Designing a minibinder against a precorrin-2 dehydrogenase family protein

The target is a precorrin-2 dehydrogenase/sirohydrochlorin ferrochelatase family protein from Micrococcales, possibly a single domain of it.

Target sequence: MRTTLMGLDLDGRDVLVAGGGPVAARRAARLVADGAVVTVVSPLACEDLLDLVDTAAVRWVEREVEEADVEDCWLVVAATGDRSADERLCGWAADRRVWSVCAGSASTGTARTPAVVDH

Starting binder: GETRIRRVYRDPENPETIVVEADDLLMVIPIDRPRLRAKVRIYVSDGNSYIMRVEAPEGATVEDLLREIFRKLRGFLGEDLAERMLRAVLEQ

Structure prediction before any mutation:
Amino acid sequence: MRTTLMGLDLDGRDVLVAGGGPVAARRAARLVADGAVVTVVSPLACEDLLDLVDTAAVRWVEREVEEADVEDCWLVVAATGDRSADERLCGWAADRRVWSVCAGSASTGTARTPAVVDH
Amino acid sequence: GETRIRRVYRDPENPETIVVEADDLLMVIPIDRPRLRAKVRIYVSDGNSYIMRVEAPEGATVEDLLREIFRKLRGFLGEDLAERMLRAVLEQ
Repeated sequence: MRTTLMGLDLDGRDVLVAGGGPVAARRAARLVADGAVVTVVSPLACEDLLDLVDTAAVRWVEREVEEADVEDCWLVVAATGDRSADERLCGWAADRRVWSVCAGSASTGTARTPAVVDH
Repeated sequence: GETRIRRVYRDPENPETIVVEADDLLMVIPIDRPRLRAKVRIYVSDGNSYIMRVEAPEGATVEDLLREIFRKLRGFLGEDLAERMLRAVLEQ
């Protein structure tokens, strides 16, 4: 697999995060810090995600992610913990030319987050 | 090896609350019967906890509400465990 490294300017851009567990919460928090307008779609929410919702850092849609959810965003992060659901979501995104990252599988989706060494 | 349901019971101090004890999790389902809704809390042995809010449409039953809860939990629990828990909960 060949990849091209680039930085994405997500400031003010709609990003979808699917999932409500700790992985989804961490990804959402990072995207918020980058200035993205983050919507999290999940029937459940862990405590860390609820903290983001309570401070209005993200909008929480309390259901399972649906195909139409990918139509109005620049990036999708699949982090549901269910591999087949994440694969379907990434497929929906690919069909609409929306970039997708799968938190649980580096071989899934059309974008990869690089390993980042924080200093 | 599969997750086992240990006990399912109504909370003696709050009979509209159903408690599900399983190998790695505790689920608390406090049913608001007049409004046909529940704020489900799930505590996992890894230290995480989760909230899910569910409301049944007008004209529904408590059984309809319970079926909707476990339908939404299929991704979290897996289909087999969600079905087994639903069956056990409906017996309460």

Every structure and every effect on binding described here is a computed prediction, not a measurement.

1. The first mutant changes binder Tyr50 to Phe, Ile51 to Gln and Arg53 to Gln. Tyr50 rests on target Leu44, Ala45 and Cys46, Ile51 makes a backbone hydrogen bond with target Ala45 and touches target Leu50, and Arg53 forms a salt bridge with target Glu62. If I had to sum up the prediction, it'd be much worse. No reliable pose emerges and the changes can't be separated, so the starting binder remains the reference, meaning the best design so far.

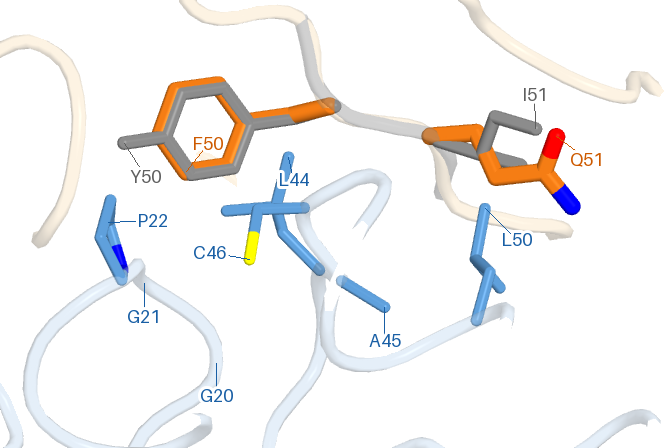
Binder Tyr50 to Phe and Ile51 to Gln near target Leu44, Ala45, Cys46 and Leu50, with old side chains gray, new ones orange and target residues blue. The close-ups each come from a single predicted structure, whose polar contacts are dashed; the text follows the consensus of the predictions, so the two can differ.

2. Binder Ile51 to Ala shortens the side chain lying against target Leu50. On evaluation, this mutant is predicted to bind far more weakly than the reference. The backbone bond to target Ala45 survives but the Leu50 contact goes, which suggests that backbone pairing needs hydrophobic packing beside it.

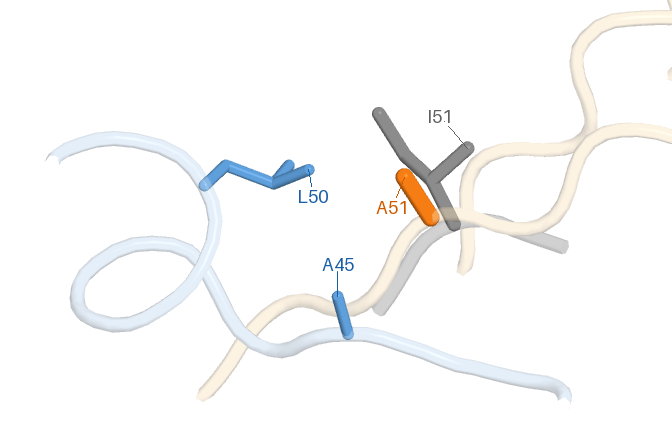
Binder Ile51 to Ala, with target Ala45 and Leu50.

3. Binder Ile51 to Leu moves the branch point of that same side chain. Modelled in complex with the target, this mutant is seemingly a stronger binder, and it becomes the reference. Leu51 keeps both the bond to target Ala45 and the contact with target Leu50. The contacts alone don't explain the gain, though leucine's shape may fit better.

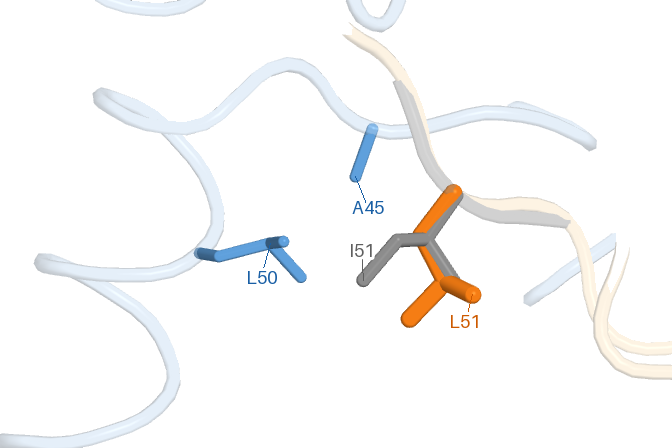
Binder Ile51 to Leu, with target Ala45 and Leu50.

4. Binder Arg53 to Glu reverses the charge paired with target Glu62. Predicted binding, given this change, drops sharply. Glu53 only grazes Glu62, and binder Met52 loses its contact with target Pro43. The likely cause is the broken salt bridge, perhaps compounded by repulsion between the carboxylates.

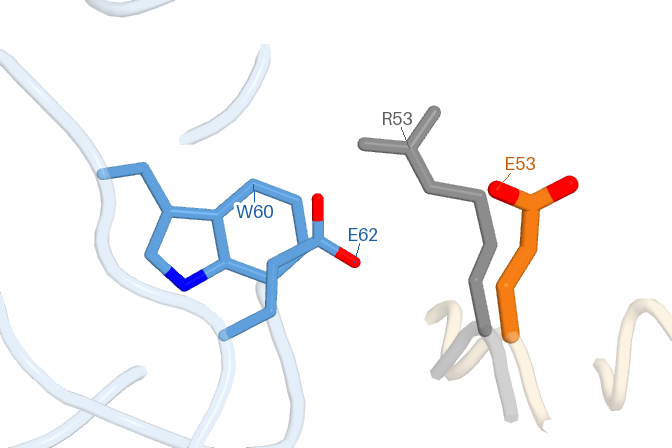
Binder Arg53 to Glu, beside target Trp60 and Glu62.

5. This mutant takes binder Tyr50 to His, Arg53 to Gln and Phe76 to Met. Tyr50 covers target Leu44 through Cys46, Arg53 pairs with target Glu62, and Phe76 reaches target Leu44 from the first helix. With these on the binder, expected binding is far down versus the reference. The pose is too uncertain to read, but losing the salt bridge along with aromatic packing is a plausible cause.

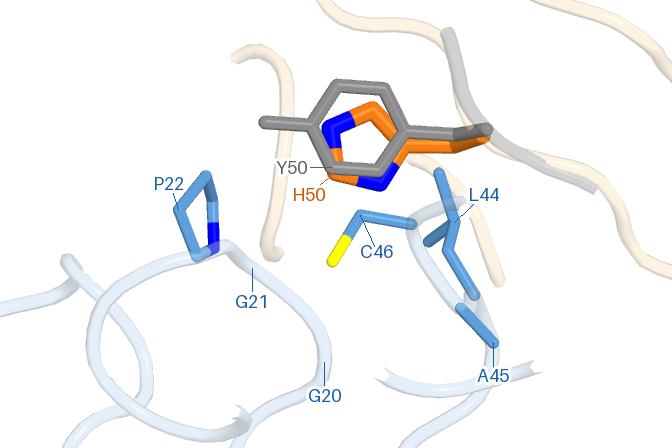
Binder Tyr50 to His, overlaid on the earlier design's pose near target Leu44, Ala45 and Cys46.

6. Next come binder Lys39 to Ile, Asn48 to Gln, Lys72 to Leu and Glu91 to Arg. Asn48 brushes target Pro22, Lys72 skims target Pro43, Leu44, Glu62 and Glu64, and the others make no lasting contact. Set against the reference, this mutant is a stronger predicted binder, and all four changes carry forward. Gln48 now sits against target Pro22, Leu72 against target Pro43 and Glu64, and binder Ser49 adds packing with target Glu47. Firmer packing probably helps, but no single change can take the credit.

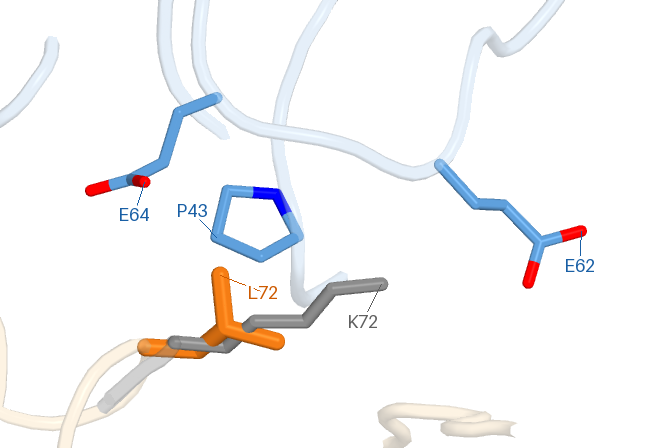
Binder Lys72 to Leu, with target Pro43, Glu62 and Glu64.

7. Here binder Glu2 goes to Arg, Pro30 to Ala and Ser49 to Arg. Only Ser49 steadily engages the target, meeting its Glu47 through backbone pairing, a further hydrogen bond and packing. In a word, the predicted effect is neutral, so the reference stays. Arg49 retains the backbone pairing and packing, which hints that the further hydrogen bond is dispensable.

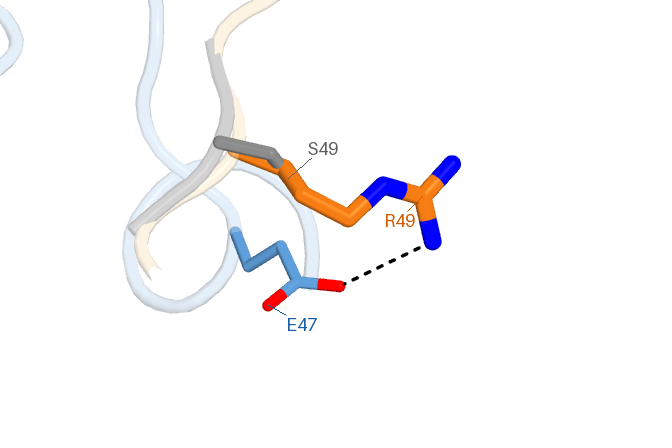
Binder Ser49 to Arg, beside target Glu47.

8. The binder changes are Tyr50 to Asn, Met52 to Ala, Leu73 to Phe and Phe76 to Arg. The old residues cluster around target Leu44, with Leu73 touching it only lightly and Met52 also covering target Pro43. Once evaluated, this mutant is expected to bind much more weakly than the reference. It has no dependable pose, and my guess is that too much nonpolar cover has been stripped from Leu44.

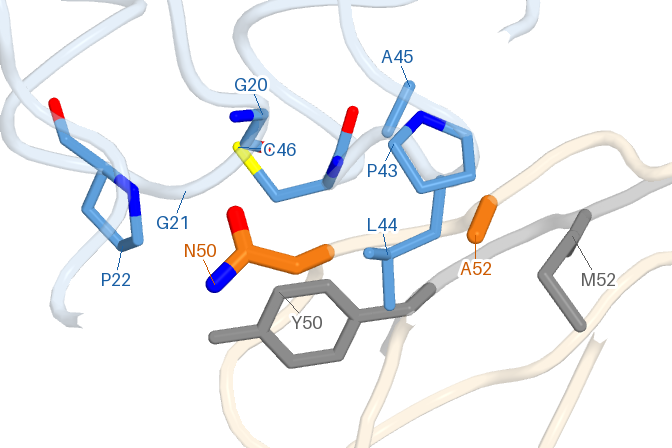
Binder Tyr50 to Asn and Met52 to Ala, overlaid on the earlier design's pose near target Pro43 through Cys46.

9. Binder Leu51 to Lys, Arg53 to Thr and Leu72 to Met alter the partners of target Leu50, Glu62 and the Pro43/Glu64 patch, respectively. Modelled with the target, this mutant appears far weaker. Lys51 keeps the old contacts, but Thr53 hardly reaches target Glu62 and Met72 holds only target Pro43. Binder Arg71 also loses the salt bridge it makes with target Glu64 in the reference. Lost charge pairing likely contributes, as may a charged lysine beside target Leu50.

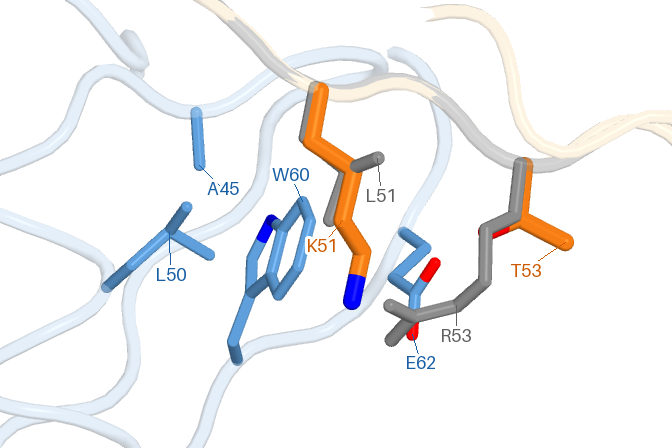
Binder Leu51 to Lys and Arg53 to Thr, with target Ala45, Leu50, Trp60 and Glu62.

10. Binder Leu72 to Phe enlarges the helix residue resting on target Pro43 and Glu64. With this change, computed binding falls steeply. Phe72 touches the same residues, and binder Leu51 even gains target Trp60, so the contacts don't account for the loss. Perhaps the rigid ring is too bulky here.

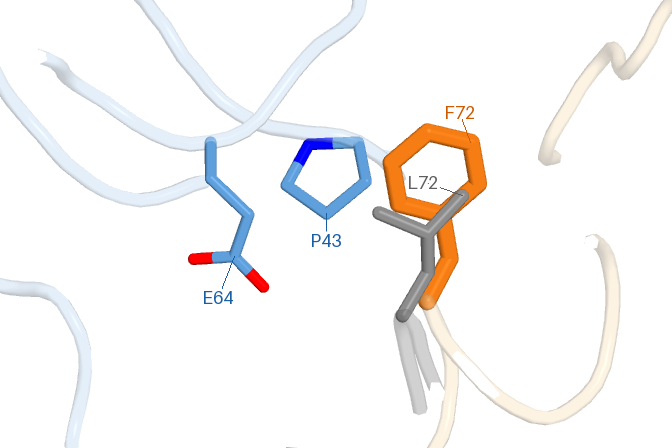
Binder Leu72 to Phe, with target Pro43 and Glu64.

11. This mutant combines binder Leu51 to Lys, Arg53 to Ala and Leu72 to Met, again replacing the partners of target Leu50, Glu62, Pro43 and Glu64. The prediction for this set: binding way down against the reference. No trustworthy pose results. Alanine cannot pair with Glu62, which fits the earlier losses at binder position 53, though the other changes may share the blame.

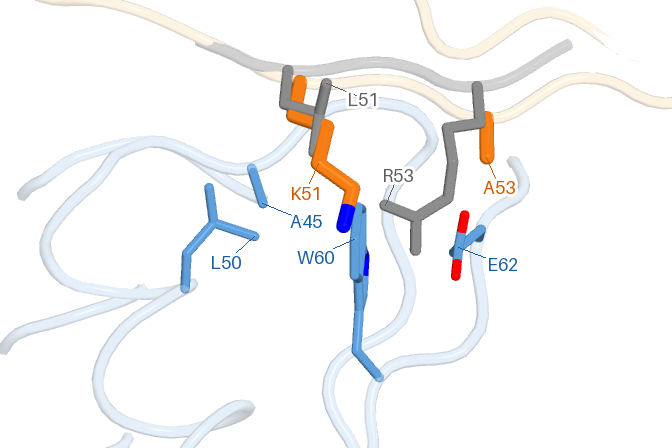
Binder Leu51 to Lys and Arg53 to Ala, with target Ala45, Leu50, Trp60 and Glu62.

12. Now binder Ile42 goes to Val, Ser49 to Gln, Arg71 to Ala and Leu72 to Asn. Ile42 has no stable target contact, Ser49 bonds to target Glu47, Arg71 pairs with target Glu64, and Leu72 lies on target Pro43 and Glu64. Compared with the reference, this mutant is a weaker predicted binder. Gln49 keeps its hold, Val42 grazes target Leu44, and packing appears elsewhere on target Gly21, Leu44 and Trp60. However, Ala71 and Asn72 both let go of target Glu64, which may outweigh those additions.

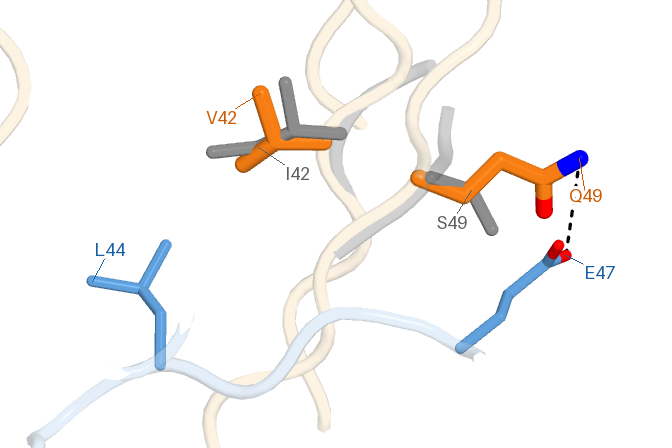
Binder Ser49 to Gln and Ile42 to Val, with target Leu44 and Glu47.

13. Binder Ser49 to Gly and Tyr50 to Val alter the strand along target Leu44 through Glu47, while Leu72 to Phe and Phe76 to Tyr alter the helix over target Pro43, Leu44 and Glu64. My short verdict on the prediction would be far worse. No convincing pose is found. Phe72 was already costly alone, and a flexible glycine and smaller valine could weaken the strand's grip too.

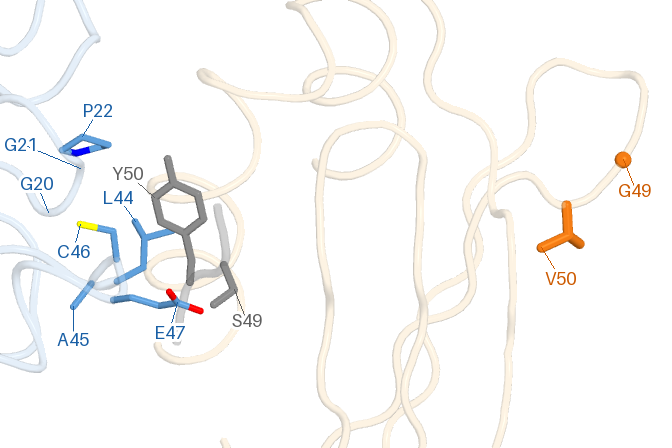
Binder Tyr50 to Val and Ser49 to Gly, overlaid on the earlier design's pose near target Leu44 through Glu47.

14. This mutant has binder Ser49 to Arg, Ile69 to Val and Gly75 to Ser. Ser49 bonds to target Glu47, Ile69 makes no persistent target contact, and Gly75 just brushes target Asp82. On evaluation, it is predicted to bind more strongly than the reference, and takes its place. Arg49 keeps only the backbone bond, Val69 and Ser75 add no contacts, binder Leu73 settles onto target Leu44, and binder Gln48 stops packing against target Pro22. Since Arg49 was also in a neutral mutant, the helix changes may matter, but none is isolated.

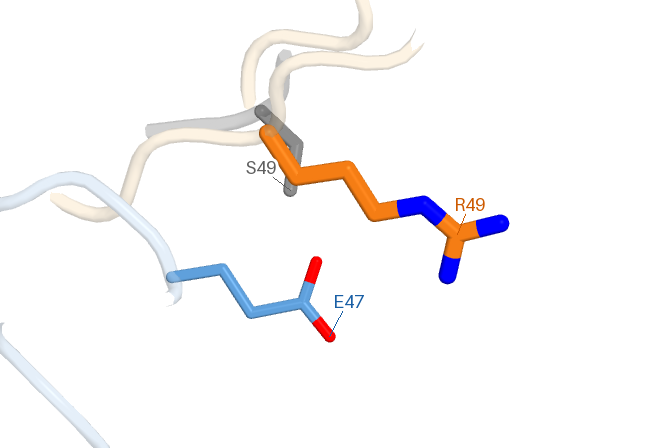
Binder Ser49 to Arg, with target Glu47.

15. Binder Leu72 to Phe is tried on the new reference, where the leucine still meets target Pro43 and Glu64. In the modelled complex, this mutant looks a much weaker binder. Phe72 keeps those partners, but binder Leu73 comes off target Leu44, consistent with a large ring disturbing how the helix sits.

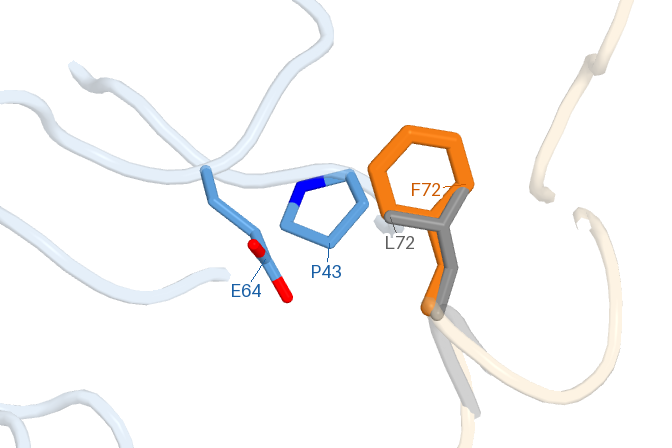
Binder Leu72 to Phe, beside target Pro43 and Glu64.

16. Binder Arg49 to Ser, Leu51 to Ala, Gly59 to Asp and Leu72 to Phe come together. Arg49 pairs with target Glu47, Leu51 meets target Ala45 and Leu50, Leu72 meets target Pro43 and Glu64, and Gly59 lies in a loop without regular target contact. Given these changes, predicted binding drops heavily. There is no reliable pose, but Ala51 and Phe72 each hurt alone and are the likely causes.

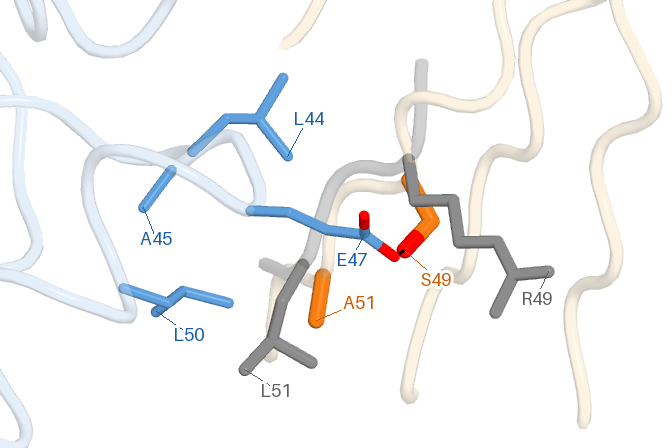
Binder Leu51 to Ala and Arg49 to Ser, with target Leu44, Ala45, Glu47 and Leu50.

The best design overall is mutant 14, which has a confidently modelled interface and is predicted to bind far better than the start. It carries Lys39 to Ile, Asn48 to Gln, Ser49 to Arg, Ile51 to Leu, Ile69 to Val, Lys72 to Leu, Gly75 to Ser and Glu91 to Arg.

Final binder: GETRIRRVYRDPENPETIVVEADDLLMVIPIDRPRLRAIVRIYVSDGQRYLMRVEAPEGATVEDLLREVFRLLRSFLGEDLAERMLRAVLRQ

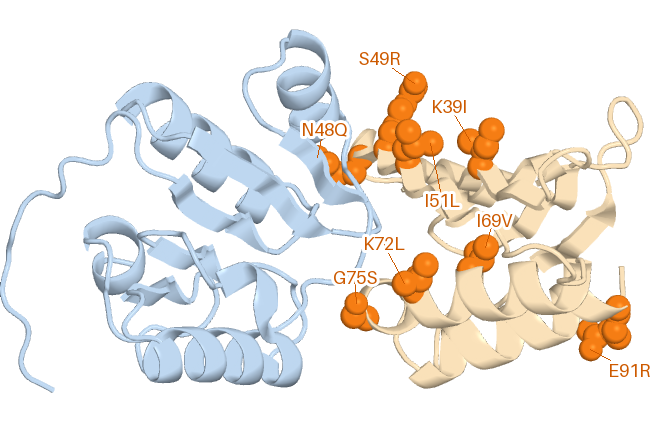
The final complex, with the target pale blue, the binder pale orange and side chains that differ from the start as orange spheres.

For this target, the predictions favor a binder strand whose backbone at positions 49 and 51 pairs with target Glu47 and Ala45. Binder position 49 accepts Ser or Arg, while 51 prefers Leu over Ile against target Leu50. They also favor Arg53 opposite target Glu62 and, less certainly, Arg71 opposite target Glu64, with Leu72 lying over target Pro43 and Glu64. Binder Tyr50, Met52, Leu73 and Phe76 give target Leu44 an aromatic and aliphatic cover that seems worth keeping, although they were only changed in groups.

On the binder, the predictions argue most clearly against Ala at 51, a negative charge at 53 and Phe at 72. Combinations that put small or polar side chains around target Leu44, or polar ones against target Leu50, are also disfavored.